# An antibody Fv against the helices and loop of YfcL

The binder covers a patch of YfcL, a protein from Gammaproteobacteria, where helical segments meet a short loop. Aromatic and small aliphatic side chains share this surface with several carboxylates. All structures and outcomes here are computed predictions, untested at the bench.

Target: MTTFAERADQLSDQLRELEHQAEDGDQLFFCAYLLGLLGLHSAVEGEGADAFDAHFLGALNETMADENMTESDQAAILALWQQVV

Starting Fv: VH: EVQLVESGGGLVQPGGSLRLSCAASGFTVSKHSMNWVRQAPGKGLEWVGEILNELLGGTTHYAESVKGRFTISRDDSKNSLYLQMNSLKTEDTAVYYCARDIQTLEDDDNPGPGLDPWGQGTTVTVSS VL: DIVMTQTPLSLSVTPGQPASISCKSSQSMNKFFQRRSRNWVLQKPGQSPQRLIYELSNRASGVPDRFSGSGSGTDFTLKISRVEAEDVGVYYCMQAATPKTFGQGTKLEIK

Binder residues are marked HC or LC for the heavy or light chain, and unmarked residues belong to the target. Numbering runs sequentially along each chain rather than by an antibody scheme. Each step is built on and compared with the current lead, initially the starting Fv.

## LC CDR1 and the surface around Phe29

The first step changes LC methionine 29 to isoleucine and LC phenylalanine 33 to tyrosine. The methionine rests on Asn68, and the phenylalanine sits among Phe29, Tyr33, Glu67, Met69 and Ile77 of the target. The pair is predicted to weaken binding. No reliable pose emerges, though a hydroxyl could be costly to bury in such greasy surroundings.

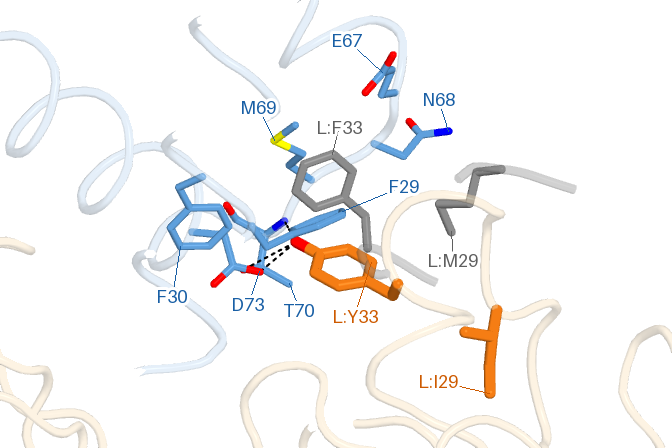
LC phenylalanine 33 to tyrosine and LC methionine 29 to isoleucine near target Phe29, Asn68 and Met69, with old side chains gray, new ones orange and target residues blue. Each close-up shows one of several predicted models, with close polar atoms joined by dashes; the text counts only contacts that most of the models share.

Next come HC threonine 104 to proline and LC arginine 36 to isoleucine. The threonine touches Ser72, while the arginine forms salt bridges with Asp26 and Asp73. Per the run, these edits appear to compromise predicted binding severely. The complex cannot be modelled with confidence; one plausible cause is that isoleucine leaves both aspartates without their countercharge.

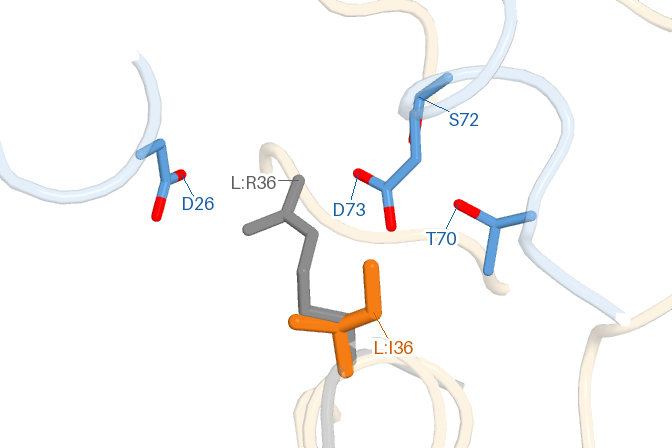
LC arginine 36 to isoleucine, overlaid on the lead's pose beside target Asp26 and Asp73.

Step three pairs LC phenylalanine 33 to valine, in the Phe29 pocket, with LC alanine 97 to arginine, where alanine grazes Asn68, Met69 and Thr70. This is likely a major setback, and the binder's placement is uncertain. Valine may underfill the pocket, or arginine may crowd the target loop.

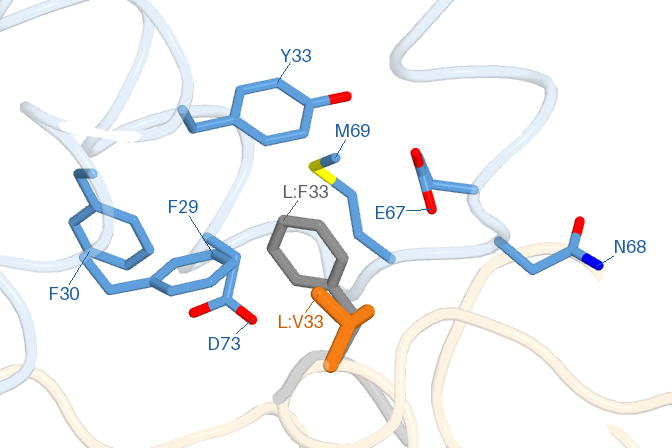
LC phenylalanine 33 to valine, overlaid on the lead's pose near target Phe29, Tyr33 and Met69.

At the same pocket, LC phenylalanine 33 to arginine accompanies HC serine 33 to histidine, where serine just reaches Glu71. The combination greatly weakens predicted binding and gives no dependable structure. Burying a charge among hydrophobic side chains is a likely penalty.

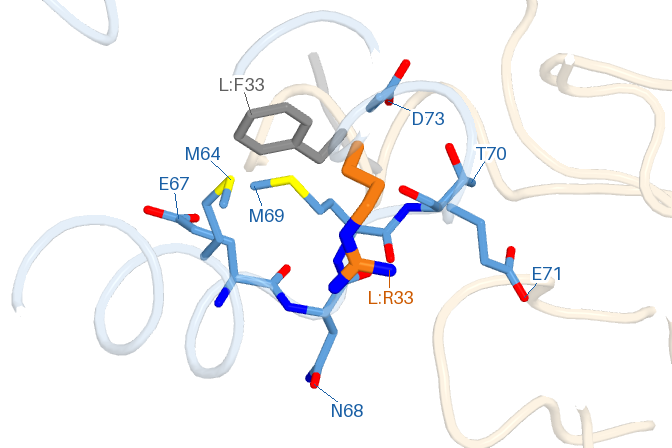
LC phenylalanine 33 to arginine, overlaid on the lead's pose near target Glu67, Met69 and Asp73.

Step five takes LC phenylalanine 33 to tryptophan and HC leucine 52 to lysine, replacing the pocket's ring and a leucine that leans on Glu71. Modelled binding appears to suffer badly, with no settled pose. Lysine could in principle suit a glutamate, so I suspect the oversized indole, but the edits cannot be separated.

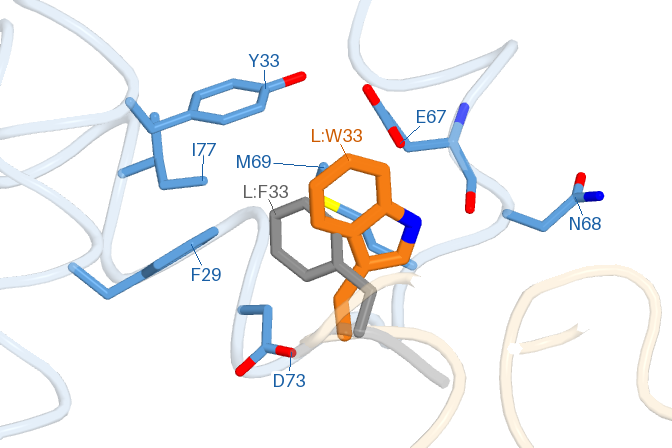
LC phenylalanine 33 to tryptophan, overlaid on the lead's pose near target Phe29, Tyr33 and Ile77.

## The flanks of the site

Now HC leucine 105 goes to histidine and LC alanine 97 to valine. The leucine covers Ala76, and the alanine skims the target loop. The result is likely a wash, so the starting Fv remains the current lead. Histidine makes no lasting contact, whereas valine settles against Asn68, Met69 and Thr70. A loss and a gain may cancel, or neither may matter much.

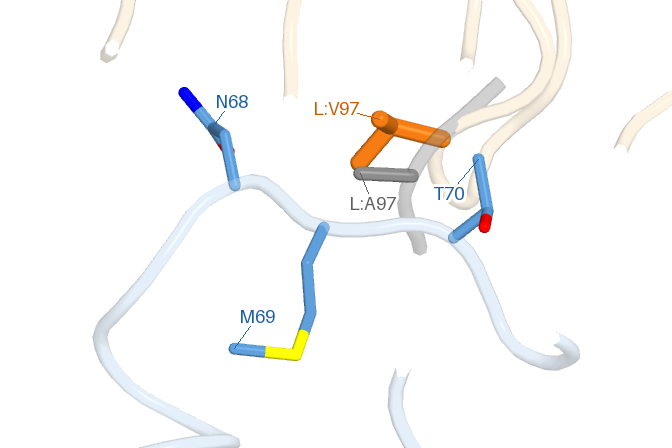
LC alanine 97 to valine beside target Asn68, Met69 and Thr70.

Step seven changes HC asparagine 35 to serine and LC arginine 36 to glycine. The asparagine has no regular target partner, while the arginine bridges Asp26 and Asp73. Predicted binding weakens sharply. Without a trustworthy pose, loss of the salt bridges is only the simplest guess.

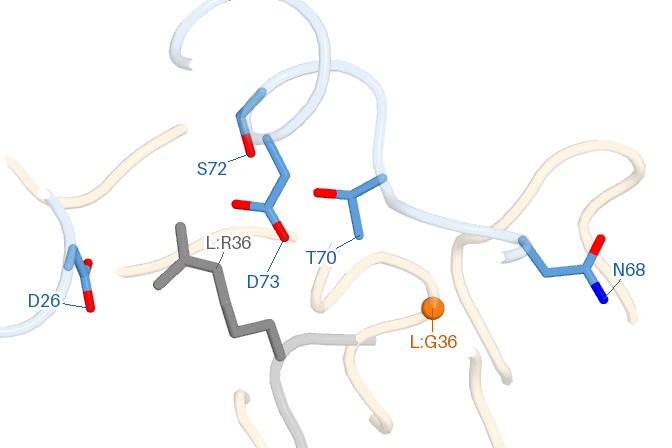
LC arginine 36 to glycine, overlaid on the lead's pose beside target Asp26 and Asp73.

HC leucine 56 to valine comes with LC phenylalanine 32 to tryptophan. The leucine lies across Glu71, Gln74 and Ala75, and the ring meets Asp26, Phe29 and Phe30. In the computation, this appears to compromise binding heavily, leaving the geometry unresolved. Valine may be too short to reach its helix, or tryptophan too broad for its patch.

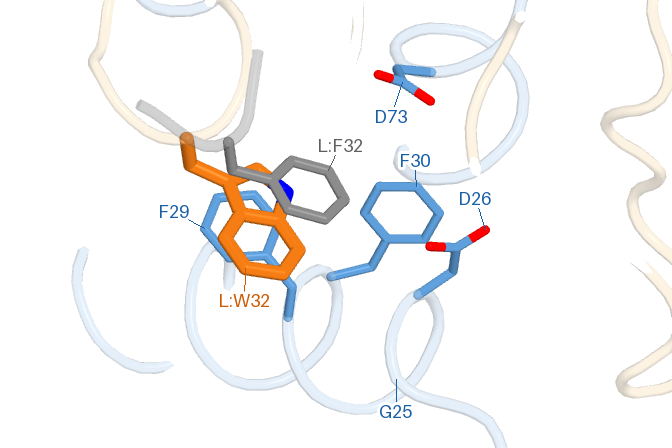
LC phenylalanine 32 to tryptophan near target Asp26, Phe29 and Phe30.

## LC CDR3 and the target loop

Step nine changes LC alanine 97 to glycine and LC threonine 98 to histidine. The alanine brushes Asn68 through Thr70, and the threonine only grazes Glu71. This is likely an improvement, and it becomes the current lead. LC His98 lies against Glu71, hydrogen-bonds to it and makes a backbone hydrogen bond with Asn68. HC Thr104 also gains a backbone hydrogen bond with Ser72. Glycine touches little, but its flexibility may help the CDR settle; either edit could be responsible.

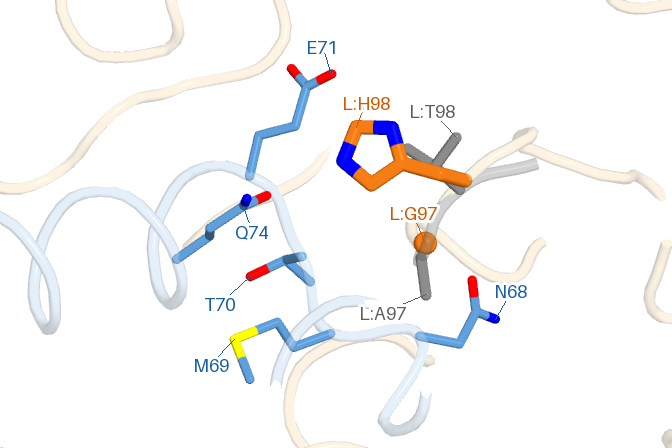
LC threonine 98 to histidine and LC alanine 97 to glycine beside target Asn68, Met69 and Glu71.

From there, LC arginine 36 to isoleucine and LC histidine 98 to methionine replace the partner of Asp26 and Asp73 and that of Asn68 and Glu71. They are predicted to weaken binding greatly, and no convincing pose results. The probable reason is that neither hydrophobic side chain can satisfy a carboxylate.

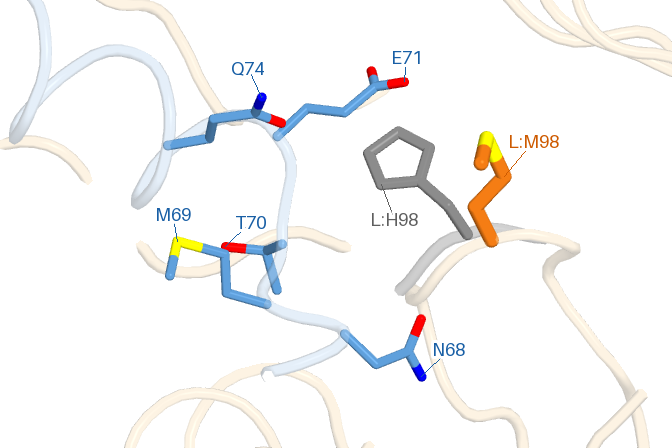
LC histidine 98 to methionine, overlaid on the lead's pose near target Asn68 and Glu71.

Next are HC isoleucine 102 to proline and LC alanine 96 to valine. The isoleucine lightly touches Ser72, the alanine Thr70 and Glu71. Per the run, the pair appears to compromise predicted binding. Valine presses on Thr70, proline finds no stable partner, and the binder shifts. HC Ser33 and HC Leu56 trade Glu71 for Ser72, HC His61 reaches Glu71, and HC Leu55 leaves Ala75. Added bulk or a stiffer backbone may force a poorer fit.

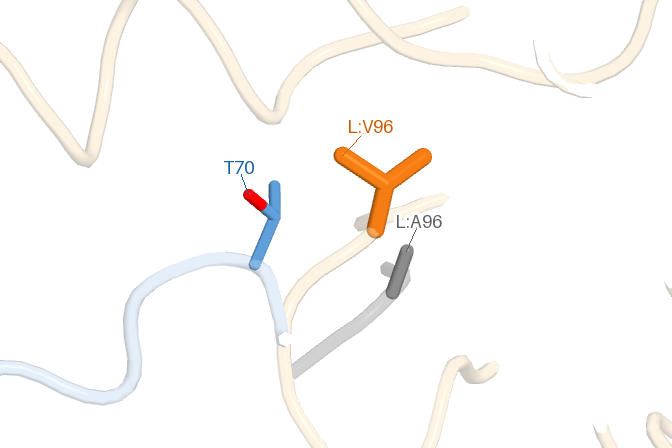
LC alanine 96 to valine beside target Thr70.

Step twelve changes HC asparagine 53 to serine and returns LC histidine 98 to threonine. The asparagine skims Ala75, and the histidine bonds with Asn68 and Glu71. This is likely an improvement, and both edits enter the current lead. Threonine keeps both hydrogen bonds, so these do not require histidine, while serine has no persistent contact. The contacts do not explain the gain.

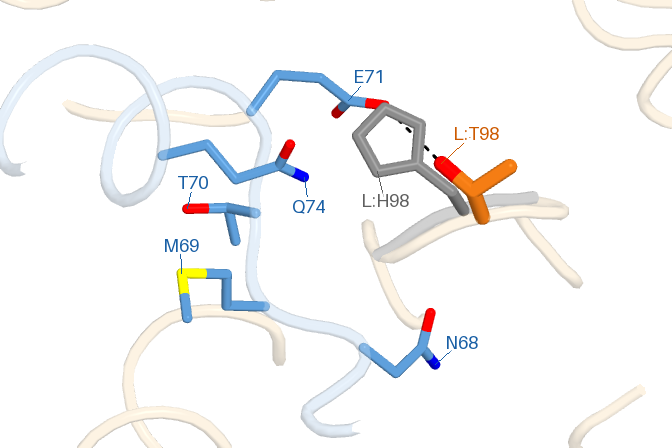
LC histidine 98 to threonine near target Asn68 and Glu71.

## Around Glu71

HC glutamine 103 to tyrosine is paired with LC lysine 100 to asparagine. The glutamine brushes Glu71, Ser72 and Ala75, and the lysine forms a salt bridge with Glu71. Computed binding weakens drastically, with no reliable placement. Removing the positive charge probably leaves Glu71 poorly compensated beside HC Glu50 and HC Asp101, though tyrosine's bulk could also hurt.

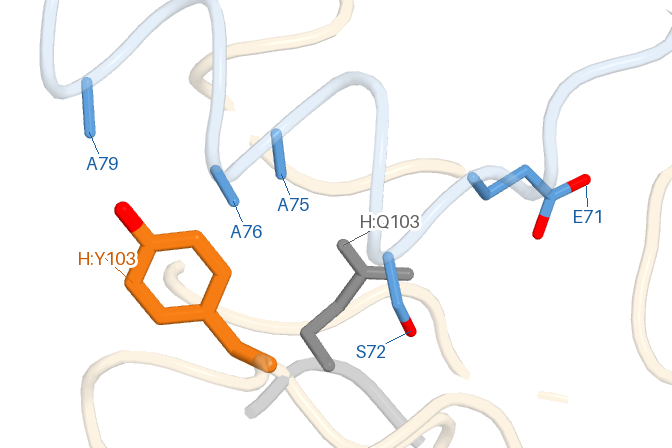
HC glutamine 103 to tyrosine near target Glu71, Ser72 and Ala75.

Step fourteen takes HC glutamate 50 to lysine and LC lysine 31 to proline. The glutamate sits close to Glu71, and the old lysine makes no consistent target contact. The pair appears to boost predicted binding and becomes the current lead. HC Lys50 lies against Glu71 and forms a salt bridge, although LC Thr98 loses its hydrogen bond there. Turning repulsion into attraction is the likeliest explanation, but proline, while not engaging the target, might help by shaping its loop.

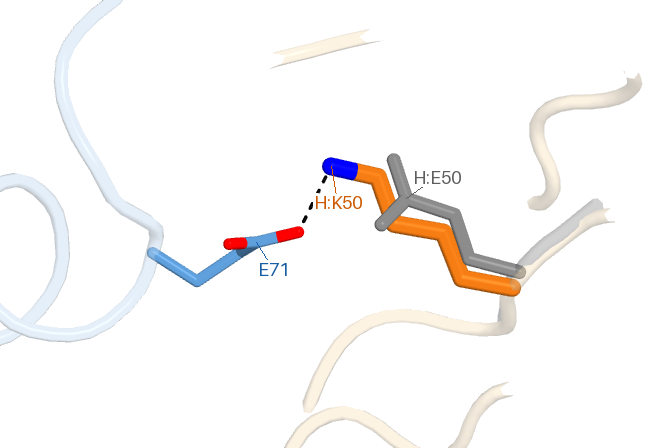
HC glutamate 50 to lysine beside target Glu71.

## The helical faces

HC serine 33 to asparagine comes with LC phenylalanine 32 to tyrosine. The serine now rests on Glu71, and the ring on Asp26, Phe29 and Phe30. This is likely a large setback. Tyrosine keeps the aromatic contacts and hydrogen-bonds to Asp26, but asparagine disengages, HC Leu55 loses Ala75 and HC Leu56 loses Glu71. The new bond apparently cannot repay the lost HC packing.

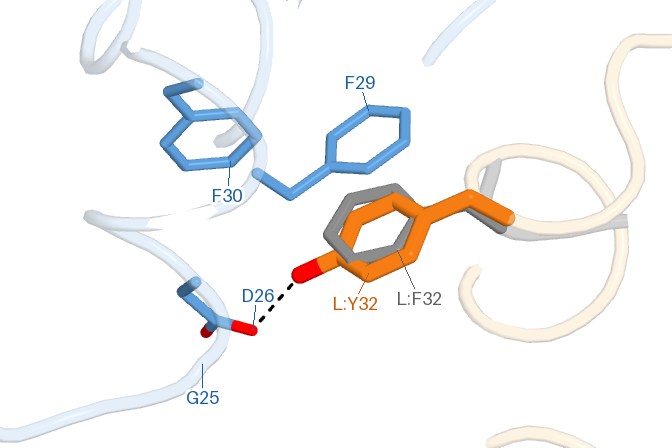
LC phenylalanine 32 to tyrosine near target Asp26, Phe29 and Phe30.

Step sixteen changes LC phenylalanine 33 to isoleucine and LC glutamine 95 to serine. The ring fills its pocket, now also touching Asp73, and the glutamine grazes Asn68. Binding is predicted to weaken greatly. Serine still grazes Asn68, but isoleucine retains only Glu67 and Met69. Although LC Asn30 picks up Phe29, hydrophobicity without the ring's reach seems insufficient.

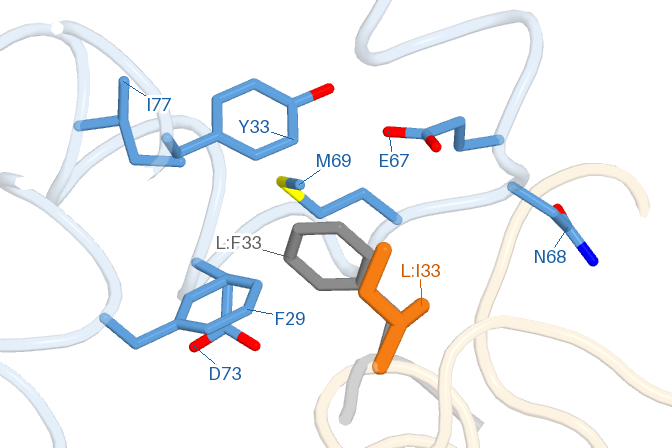
LC phenylalanine 33 to isoleucine near target Phe29, Tyr33, Glu67 and Met69.

HC leucine 55 to asparagine and HC leucine 105 to phenylalanine replace the side chains covering Ala75 and Ala76, respectively. Per the run, they appear to compromise modelled binding severely, and the pose is uncertain. Histidine at HC 105 seemed tolerable in an earlier pairing, so the polar asparagine is suspect, though phenylalanine may also crowd the helix.

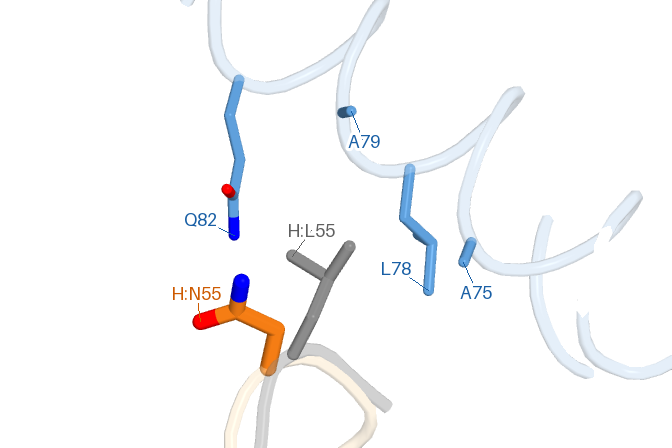
HC leucine 55 to asparagine, overlaid on the lead's pose near target Ala75 and Leu78.

Step eighteen changes LC asparagine 30 to tyrosine and LC arginine 36 to tyrosine. The asparagine lightly contacts Phe29 and Glu67, and the arginine pairs with Asp26 and Asp73. This is likely a major setback. The binder adopts a different pose, with LC Tyr30 on target Tyr33 and Glu67, and LC Tyr36 on Phe29 and Ala32. The salt bridges may have helped hold the original orientation.

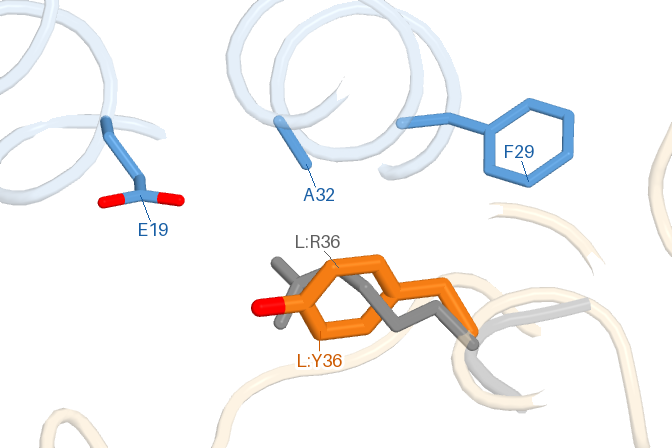
LC arginine 36 to tyrosine near target Glu19, Phe29 and Ala32, with the old binder overlaid on the new pose.

## The whole interface

The best design comes from step fourteen and is predicted to bind far better than the start, with a confidently modelled interface. It differs at HC Lys50, HC Ser53, LC Pro31 and LC Gly97.

Final Fv: VH: EVQLVESGGGLVQPGGSLRLSCAASGFTVSKHSMNWVRQAPGKGLEWVGKILSELLGGTTHYAESVKGRFTISRDDSKNSLYLQMNSLKTEDTAVYYCARDIQTLEDDDNPGPGLDPWGQGTTVTVSS VL: DIVMTQTPLSLSVTPGQPASISCKSSQSMNPFFQRRSRNWVLQKPGQSPQRLIYELSNRASGVPDRFSGSGSGTDFTLKISRVEAEDVGVYYCMQAGTPKTFGQGTKLEIK

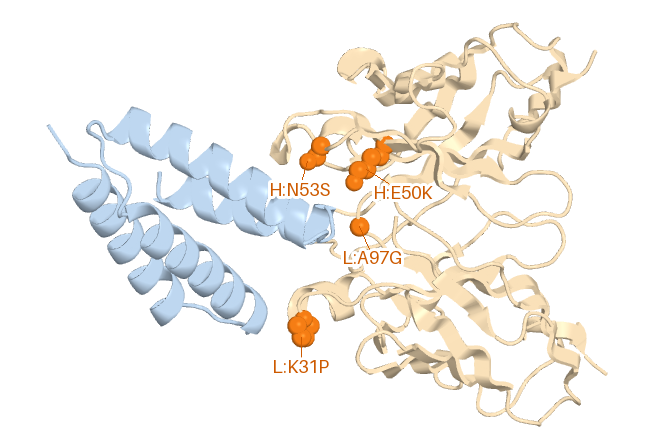
The final complex, with the target pale blue, the binder pale orange and side chains that differ from the start as orange spheres.

Because the edits came in pairs, preferences at single positions remain inferences. The predictions favor positive charge facing YfcL's carboxylates: LC Arg36 for Asp26 and Asp73, and HC Lys50 with LC Lys100 for Glu71. They favor plain phenylalanines at LC 32 and LC 33 against the patch around Phe29, and leucines at HC 52, HC 55 and HC 56 along the helix from Glu71 to Ala75. Beside the target loop, they favor a compact LC CDR3, with LC Ala96, LC Gly97 and a backbone hydrogen bond between LC Thr98 and Asn68.

The predictions argue against removing those positive charges, keeping an acid at HC 50, or making the two rings larger, smaller or more polar. An extra contact appears to be worth little when it comes at the cost of the existing packing.